# Fitting a nanobody to BolA

The surface this nanobody covers on BolA, a bacterial cell division protein, combines a helical face, a short loop and the edge of a neighbouring strand. The nanobody reaches it with its three binding loops, CDR1, CDR2 and CDR3, and a little of its framework.

Target sequence: MQVENVKALIDQAIAGCDVEVTIDGSHVHLIVVSKAFEGLNAVKRQQLVYGALNDVIASGEIHAVHMKTYTPAERPSQA

Starting nanobody: QVQLVESGGGSVQAGGSLRLSCAASGYTSNILLMAWFRQAPGKGDERVAVINLFNGITNYADSVKGRFTISQDNAKNTVYLQMNSLKPEDTALYYCASISPLPSGEFEHNWGQGTQVTVSS

Predicted starting complex, target first:
């Protein structure tokens, strides 16, 4: 499983997103910024992100997903 | 815990069809995905089909695309695998799985016992 593959899956499923991906073995860490999260609570945002990764979660390629989800308005400032 | 019971397996000639069922019981409200796997002779487990129970999106192994269809009946906590145009290489133990997210971010897998499918030439 490579960063570019995970990024492509997220990009295809969640329109107009900025995604940062870090992979540590079978654990995937995501920071996702998208307007698609507007009006969604944390659980619904999580489900949207999981929906992009269904196949790789089911196959066992990914054992854990750790995510931070933001709307553009919520985006953390760069240091 | 989630309990999974498969049915519908059997023997069929090449070109035939079978429909597998997987009934889920127990703590089913947290299931994200249901999936069918198969264990074929000489190979490890292969993910055959996946369905997301919240949005209905499906995914298939390339080897079965166009021939197999996964579907759900949420009223019965059941998923199905319709297998058409069966080939001898589809012979395997077919088992279903449920995949639930844990608070840690990890995924919990639960497995059924499986149902044998044998396709003769």
């Amino acid at each position: 499983m490579q960063v570019e593959n995970v990024k492509a899956l997220i990009d295809q499923a969640i329109a107009g997103c900025d995604v940062e991906v870090t992979i540590d073995g079978s654990h995937v860490h995501l920071i996702v910024v998208s307007k698609a999260f507007e009006g969604l609570n944390a659980v619904k945002r999580q489900q949207l992100v999981y929906g992009a990764l269904n196949d790789v979660i089911a196959s066992g390629e990914i054992h854990a997903v750790h995510m931070k989800t933001y709307t553009p308005a919520e985006r953390p400032s760069q240091a | 815990q989630v309990q999974l019971v498969e049915s519908g397996g059997g023997s069929v000639q090449a070109g035939g069809s079978l429909r597998l069922s997987c009934a889920a019981s127990g703590y089913t409200s947290n299931i994200l995905l249901m999936a069918w796997f198969r264990q074929a002779p000489g190979k490890g487990d292969e993910r055959v089909a996946v369905i997301n129970l919240f949005n209905g999106i499906t995914n298939y192994a390339d080897s079965v695309k166009g021939r197999f269809t996964i579907s759900q009946d949420n009223a019965k906590n059941t998923v199905y695998l319709q297998m058409n145009s069966l080939k001898p290489e589809d012979t395997a133990l077919y088992y279903c799985a449920s995949i639930s997210p844990l608070p840690s971010g990890e995924f919990e897998h639960n497995w059924g016992q499986g149902t044998q499918v044998t396709v003769s030439s």

Nothing here is tested at the bench: every structure and every effect on binding is a model's prediction. Residues are numbered sequentially along each chain, without an antibody numbering scheme. Mutations are always in the nanobody, and each mutant is built on, and compared with, the best design so far.

## The rim of the interface

What does F54Q do? The nanobody's Phe54, in CDR2, rests against BolA's Gln47.

Prediction: Binding is expected to be about the same, and Phe54 stays. The glutamine keeps the contact and adds a hydrogen bond to Gln47, which may only repay the cost of pulling polar groups away from water.

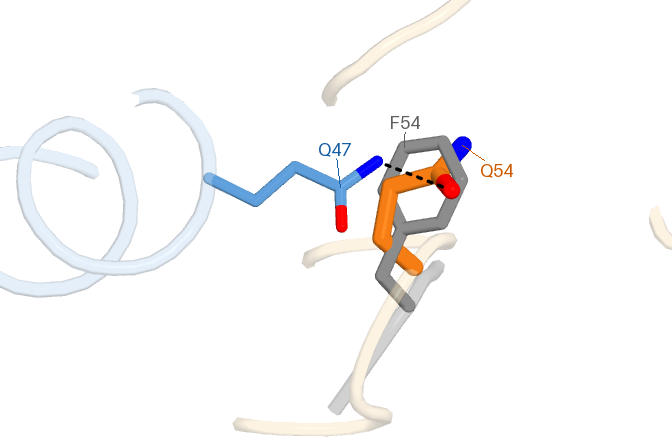
F54Q beside BolA's Gln47, with the old side chain in gray, the new one in orange and target residues in blue. These views use one predicted model apiece and draw its polar contacts as dashes; some don't hold up in repeat predictions, and the text doesn't count them.

How about the charge reversal E108R? Glu108, in CDR3, has no steady contact with BolA.

Prediction: This mutant is expected to be a stronger binder, and E108R is carried forward. The arginine makes no lasting contact either, so contacts don't explain the gain.

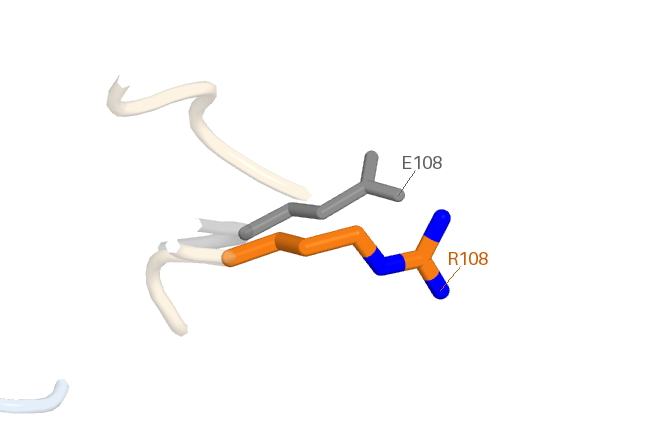
E108R, with no BolA residue near enough to be drawn.

## The helical face and the strand edge

What happens with L33I+V50A+N52G? The nanobody's Leu33 lies against BolA's Asn54, Ile57 and Ala58. Its Val50 also touches Ala58, and its Asn52 hydrogen-bonds to the target's Asn54.

Prediction: The result is expected to be a weaker binder. Ile33 no longer reaches Ala58, while Ala50 and Gly52 only graze the target. The nanobody's Asn55 picks up a hydrogen bond to Asn54 and its Ile99 meets BolA's Ile57, but these apparently cannot offset the thinner packing.

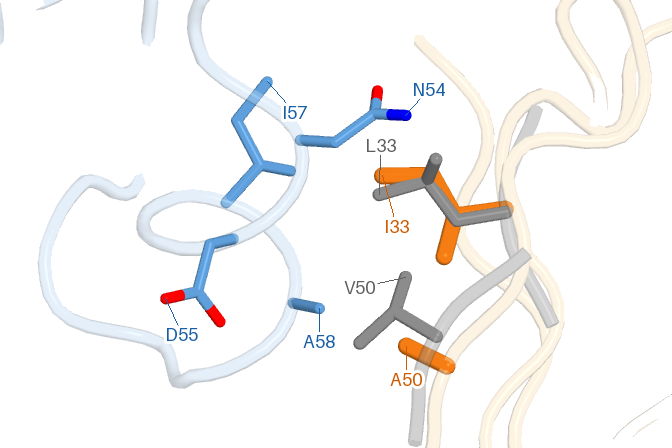
L33I and V50A near BolA's Asn54, Asp55, Ile57 and Ala58.

Where does F54L+N59R+G105H lead? The nanobody's Phe54 and Asn59 touch BolA's Gln47 and Asp55, respectively. Gly105, in CDR3, forms a backbone-to-backbone hydrogen bond with the target's Val65.

Prediction: This mutant is expected to be a far weaker binder, with no reliable placement on BolA. Arginine near an aspartate looks attractive on paper, but the effects of the three mutations cannot be separated.

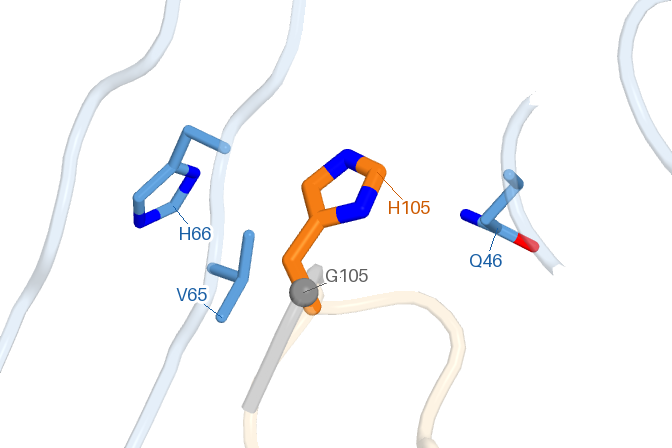
G105H near BolA's Gln46, Val65 and His66.

And L32S+F54Q+E106V? The nanobody's Leu32 sits against BolA's Tyr50, its Phe54 against Gln47, and its Glu106 against Ala64.

Prediction: A far weaker binder is expected, and no convincing complex emerges. F54Q alone was neutral, so suspicion falls on the other mutations or the combination. Serine, for instance, offers a tyrosine ring much less nonpolar surface than leucine does.

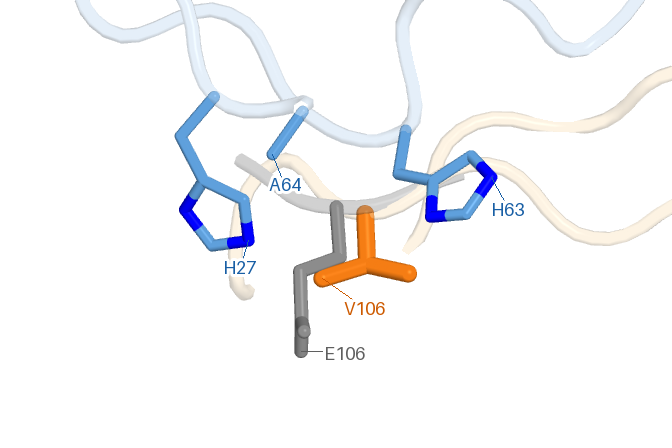
E106V near BolA's His27, His63 and Ala64.

How does F54A+I99S+H109Y fare? Phe54 meets BolA's Gln47. In CDR3, Ile99 leans on the target's Ala58, and His109 brushes its Ile57, Ala58 and Gly60.

Prediction: It is expected to be a much weaker binder, with an uncertain position on the target. Shrinking two hydrophobic side chains could cost packing, though the new tyrosine may contribute too.

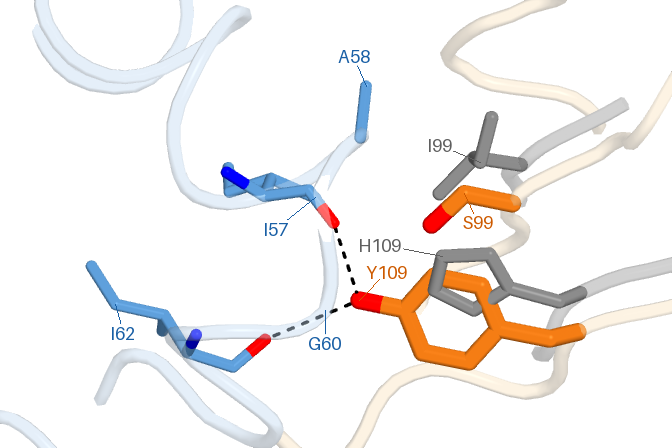
H109Y and I99S near BolA's Ile57, Ala58, Gly60 and Ile62.

## CDR1, CDR2 and the helix around Tyr50

What does L32V do on its own? Leu32, in CDR1, nestles against BolA's Tyr50.

Prediction: The mutant is expected to be a weaker binder. Valine still touches Tyr50, but the neighbouring Leu33 loses the target's Ala58. The shorter side chain may change how CDR1 sits on the helix.

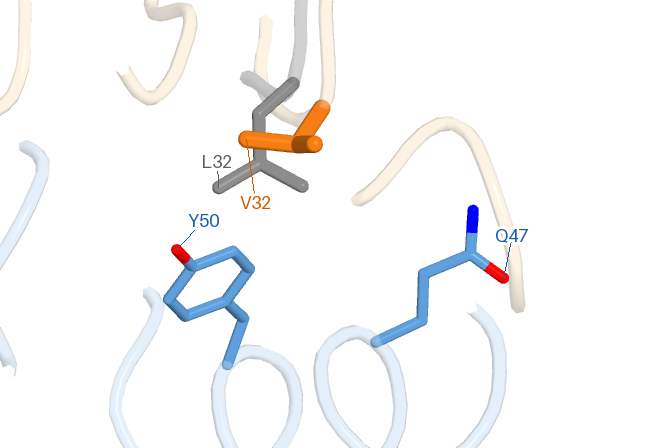
L32V beside BolA's Gln47 and Tyr50.

What about I57M? The nanobody's Ile57, in CDR2, just skims BolA's Asn54.

Prediction: Binding is expected to be essentially unchanged, so isoleucine stays. Methionine lightly touches the target's Gly51 and Asn54, and the nanobody's Glu106 gains contact with His27. These additions seem too modest to matter.

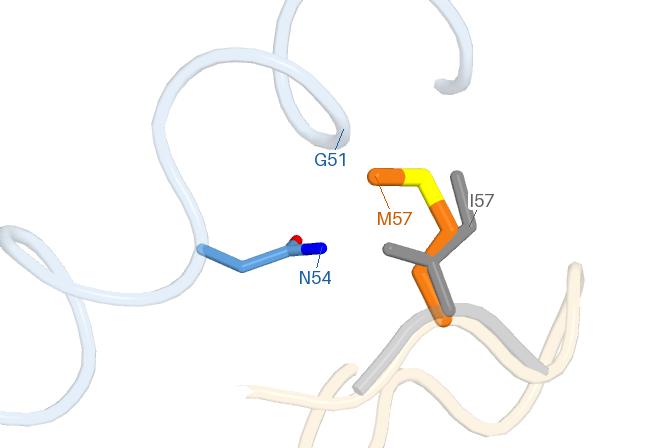
I57M near BolA's Gly51 and Asn54.

What comes of L32V+N55V+P101V? The nanobody's Leu32 and Pro101 both lie against BolA's Tyr50, while its Asn55 grazes Gly51.

Prediction: This combination is expected to be a stronger binder, and all three mutations are kept. Val55 now packs against BolA's Gln47 and Leu48. Val32 stays on Tyr50, which Val101 only brushes. Elsewhere, the nanobody's Phe37 reaches Ala58 as Leu33 loses it, its Val50 meets Asn54, and its Asn52 moves its hydrogen bond from Asn54 to the backbone of Gln47.

Since L32V alone was unfavorable, the gain probably comes from the other mutations or their interplay. The new hydrophobic contact at nanobody position 55 is a plausible contributor, though it is not tested alone.

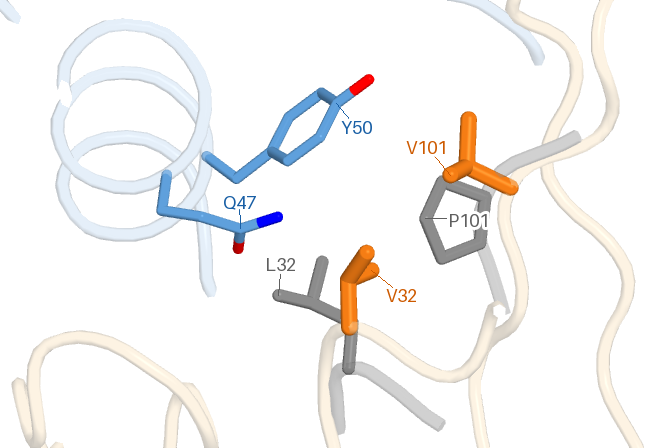
L32V and P101V beside BolA's Gln47 and Tyr50.

What happens with V32Y? The nanobody's Val32 sits against BolA's Tyr50.

Prediction: A far weaker binder is expected, one the model cannot place with confidence. Leucine and valine both fit here, so an aromatic ring is probably too bulky.

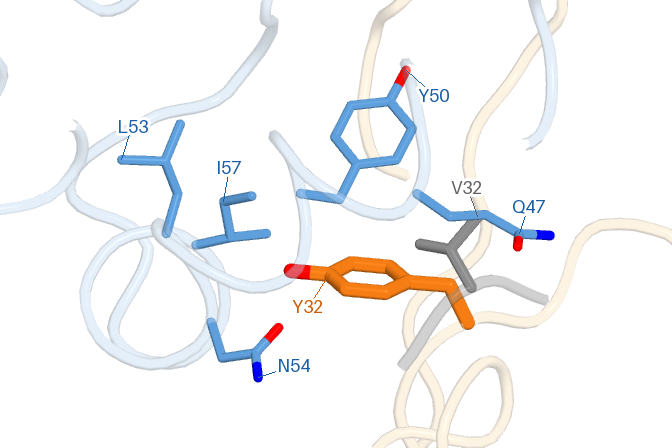
V32Y among BolA's Gln47, Tyr50, Leu53, Asn54 and Ile57.

How about I57F+V101T? The nanobody's Ile57 now rests on BolA's Gly51 and hydrogen-bonds through its backbone to Asn54. Its Val101 lightly touches Tyr50.

Prediction: The pair is expected to give a much weaker binder, without a dependable binding geometry. A rigid ring may crowd the helix where flexible methionine was tolerated earlier, but the polar threonine could also be responsible.

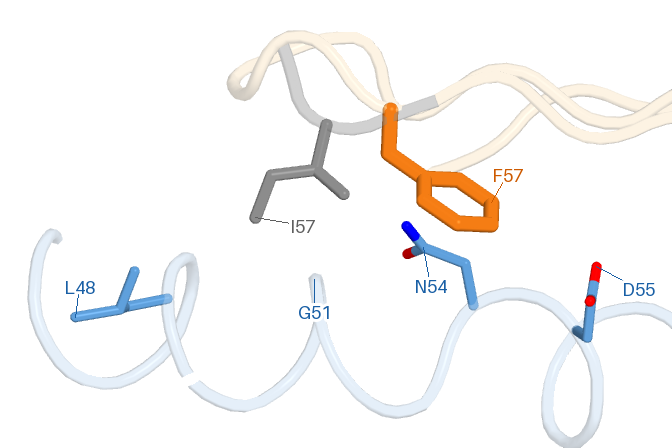
I57F near BolA's Leu48, Gly51, Asn54 and Asp55.

## Between helix and strand

What does G105P+F107E do? The nanobody's Gly105 and Phe107 make backbone hydrogen bonds with BolA's Val65 and His63, respectively. Phe107 also nestles among the target's Tyr50, Ile57, Ile62, His63, Ala64 and Val65.

Prediction: This mutant is expected to be a far weaker binder, and it finds no clear seat on BolA. Either mutation could explain that. Proline restricts the backbone and lacks an amide hydrogen, while glutamate would bring a charge into a largely nonpolar pocket.

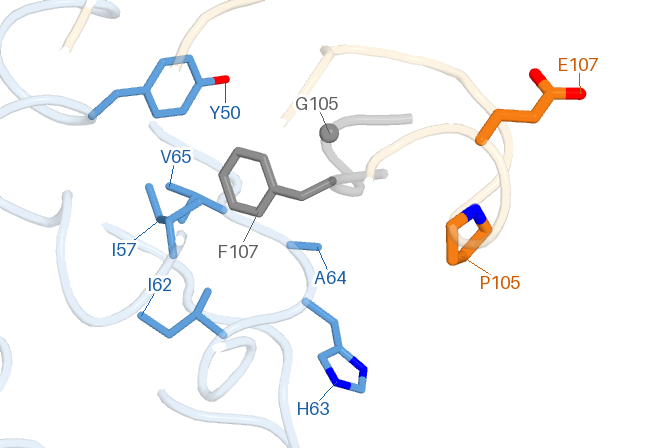
F107E and G105P, laid onto the earlier design's pose, near BolA's Tyr50, Ile57, Ile62, His63, Ala64 and Val65.

And L33K? The nanobody's Leu33 lies against BolA's Asn54 and Ile57.

Prediction: Lysine is expected to make a far weaker binder, with no trustworthy complex. The likely cost is burying a charge where leucine covered the target's hydrophobic Ile57.

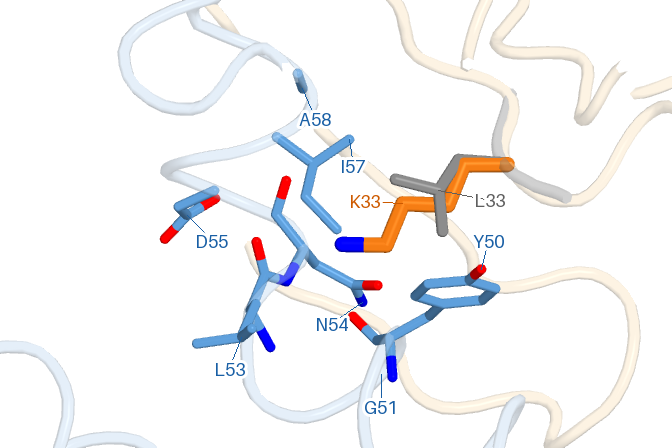
L33K, laid onto the earlier design's pose, near BolA's Tyr50, Gly51, Leu53, Asn54, Asp55, Ile57 and Ala58.

Where does V101D lead? Val101, in CDR3, makes only glancing contact with BolA's Tyr50.

Prediction: It is expected to be a weaker binder. The aspartate touches Tyr50 and hydrogen-bonds to it, and the nanobody's Phe54 and Val55 reach the target's Lys44. Partly shielding a charge from water may cost more than those contacts return.

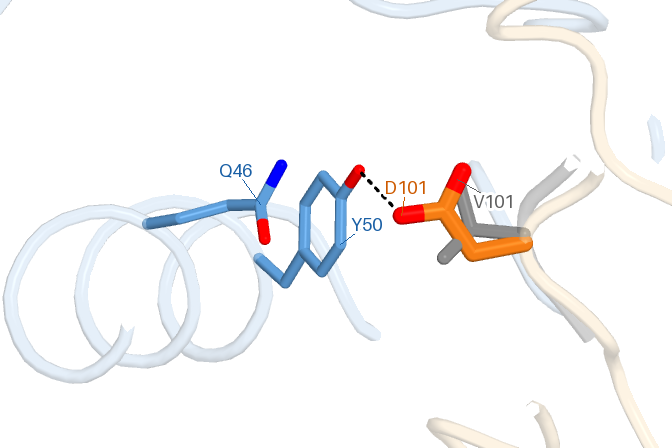
V101D near BolA's Gln46 and Tyr50.

What comes of N52T+G105Y? The nanobody's Asn52 hydrogen-bonds to the side chain and backbone of BolA's Gln47, and its Gly105 pairs with the backbone of Val65.

Prediction: The mutant is expected to be a stronger binder and becomes the best design so far. Thr52 packs against the target's Gln47, Tyr50 and Gly51 and hydrogen-bonds to Asn54. Tyr105 keeps the backbone bond and adds contact with BolA's His66. The nanobody's Phe37 loses Ala58 and its Val55 loses Leu48, but the added packing apparently outweighs this. Neither mutation can be credited separately.

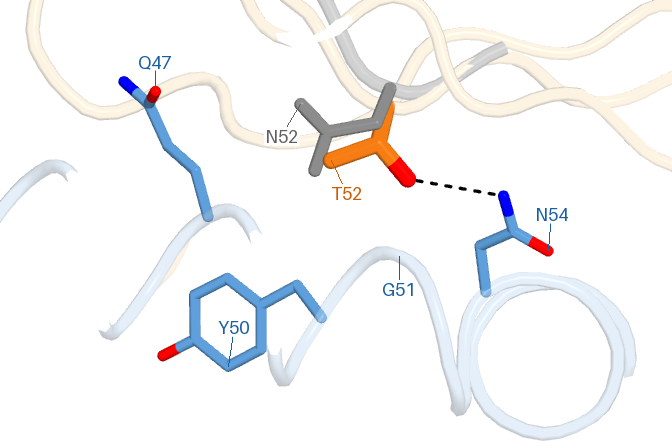
N52T beside BolA's Gln47, Tyr50, Gly51 and Asn54.

What about F107S? The nanobody's Phe107 bridges BolA's helical Tyr50 and Ile57 and the stretch from Ile62 to Val65, with a backbone hydrogen bond to His63.

Prediction: A far weaker binder is expected, and the model no longer settles on a pose. Serine could in principle keep the backbone bond, so losing the ring is the likely cause.

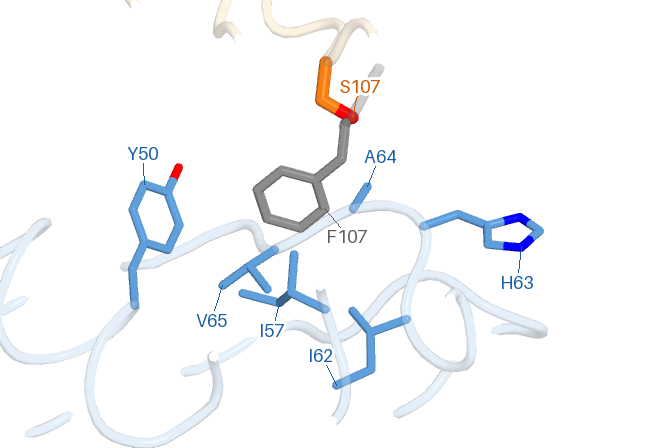
F107S, laid onto the earlier design's pose, near BolA's Tyr50, Ile57, Ile62, His63, Ala64 and Val65.

## The whole interface

The best design overall carries L32V+N52T+N55V+P101V+G105Y+E108R. It is expected to be a far stronger binder than the starting nanobody, and its interface is predicted with confidence.

Final nanobody: QVQLVESGGGSVQAGGSLRLSCAASGYTSNIVLMAWFRQAPGKGDERVAVITLFVGITNYADSVKGRFTISQDNAKNTVYLQMNSLKPEDTALYYCASISVLPSYEFRHNWGQGTQVTVSS

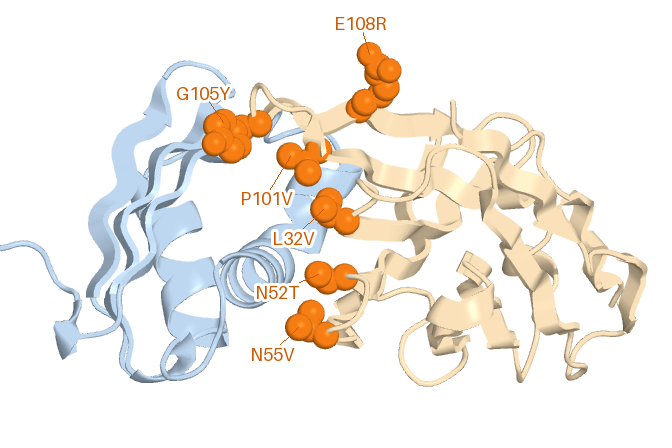
The final complex, with BolA in pale blue, the nanobody in pale orange and side chains that differ from the start as orange spheres.

On the strand side, the predictions favor a large hydrophobic side chain at nanobody position 107, with phenylalanine filling the space between BolA's helix and strand. The backbone at positions 105 and 107 pairs with the target's Val65 and His63, and Tyr105 also covers BolA's His66.

On the helix, they favor aliphatic side chains at nanobody positions 32 and 33, facing the target's Tyr50 and Ile57. The nanobody's Val50, Thr52, Val55, Ile57 and Ile99 add compact packing from Gln47 to Ala58. Hydrogen bonds converge on BolA's Asn54, and the framework's Arg47 keeps a salt bridge with the target's Asp55. Arginine is preferred to glutamate at position 108, for reasons the contacts leave open.

The predictions argue against an aromatic ring at nanobody position 32, lysine at 33, aspartate at 101 and a small polar residue at 107. They give little reward for an extra hydrogen bond at the rim, and favor close, mostly nonpolar packing across helix and strand.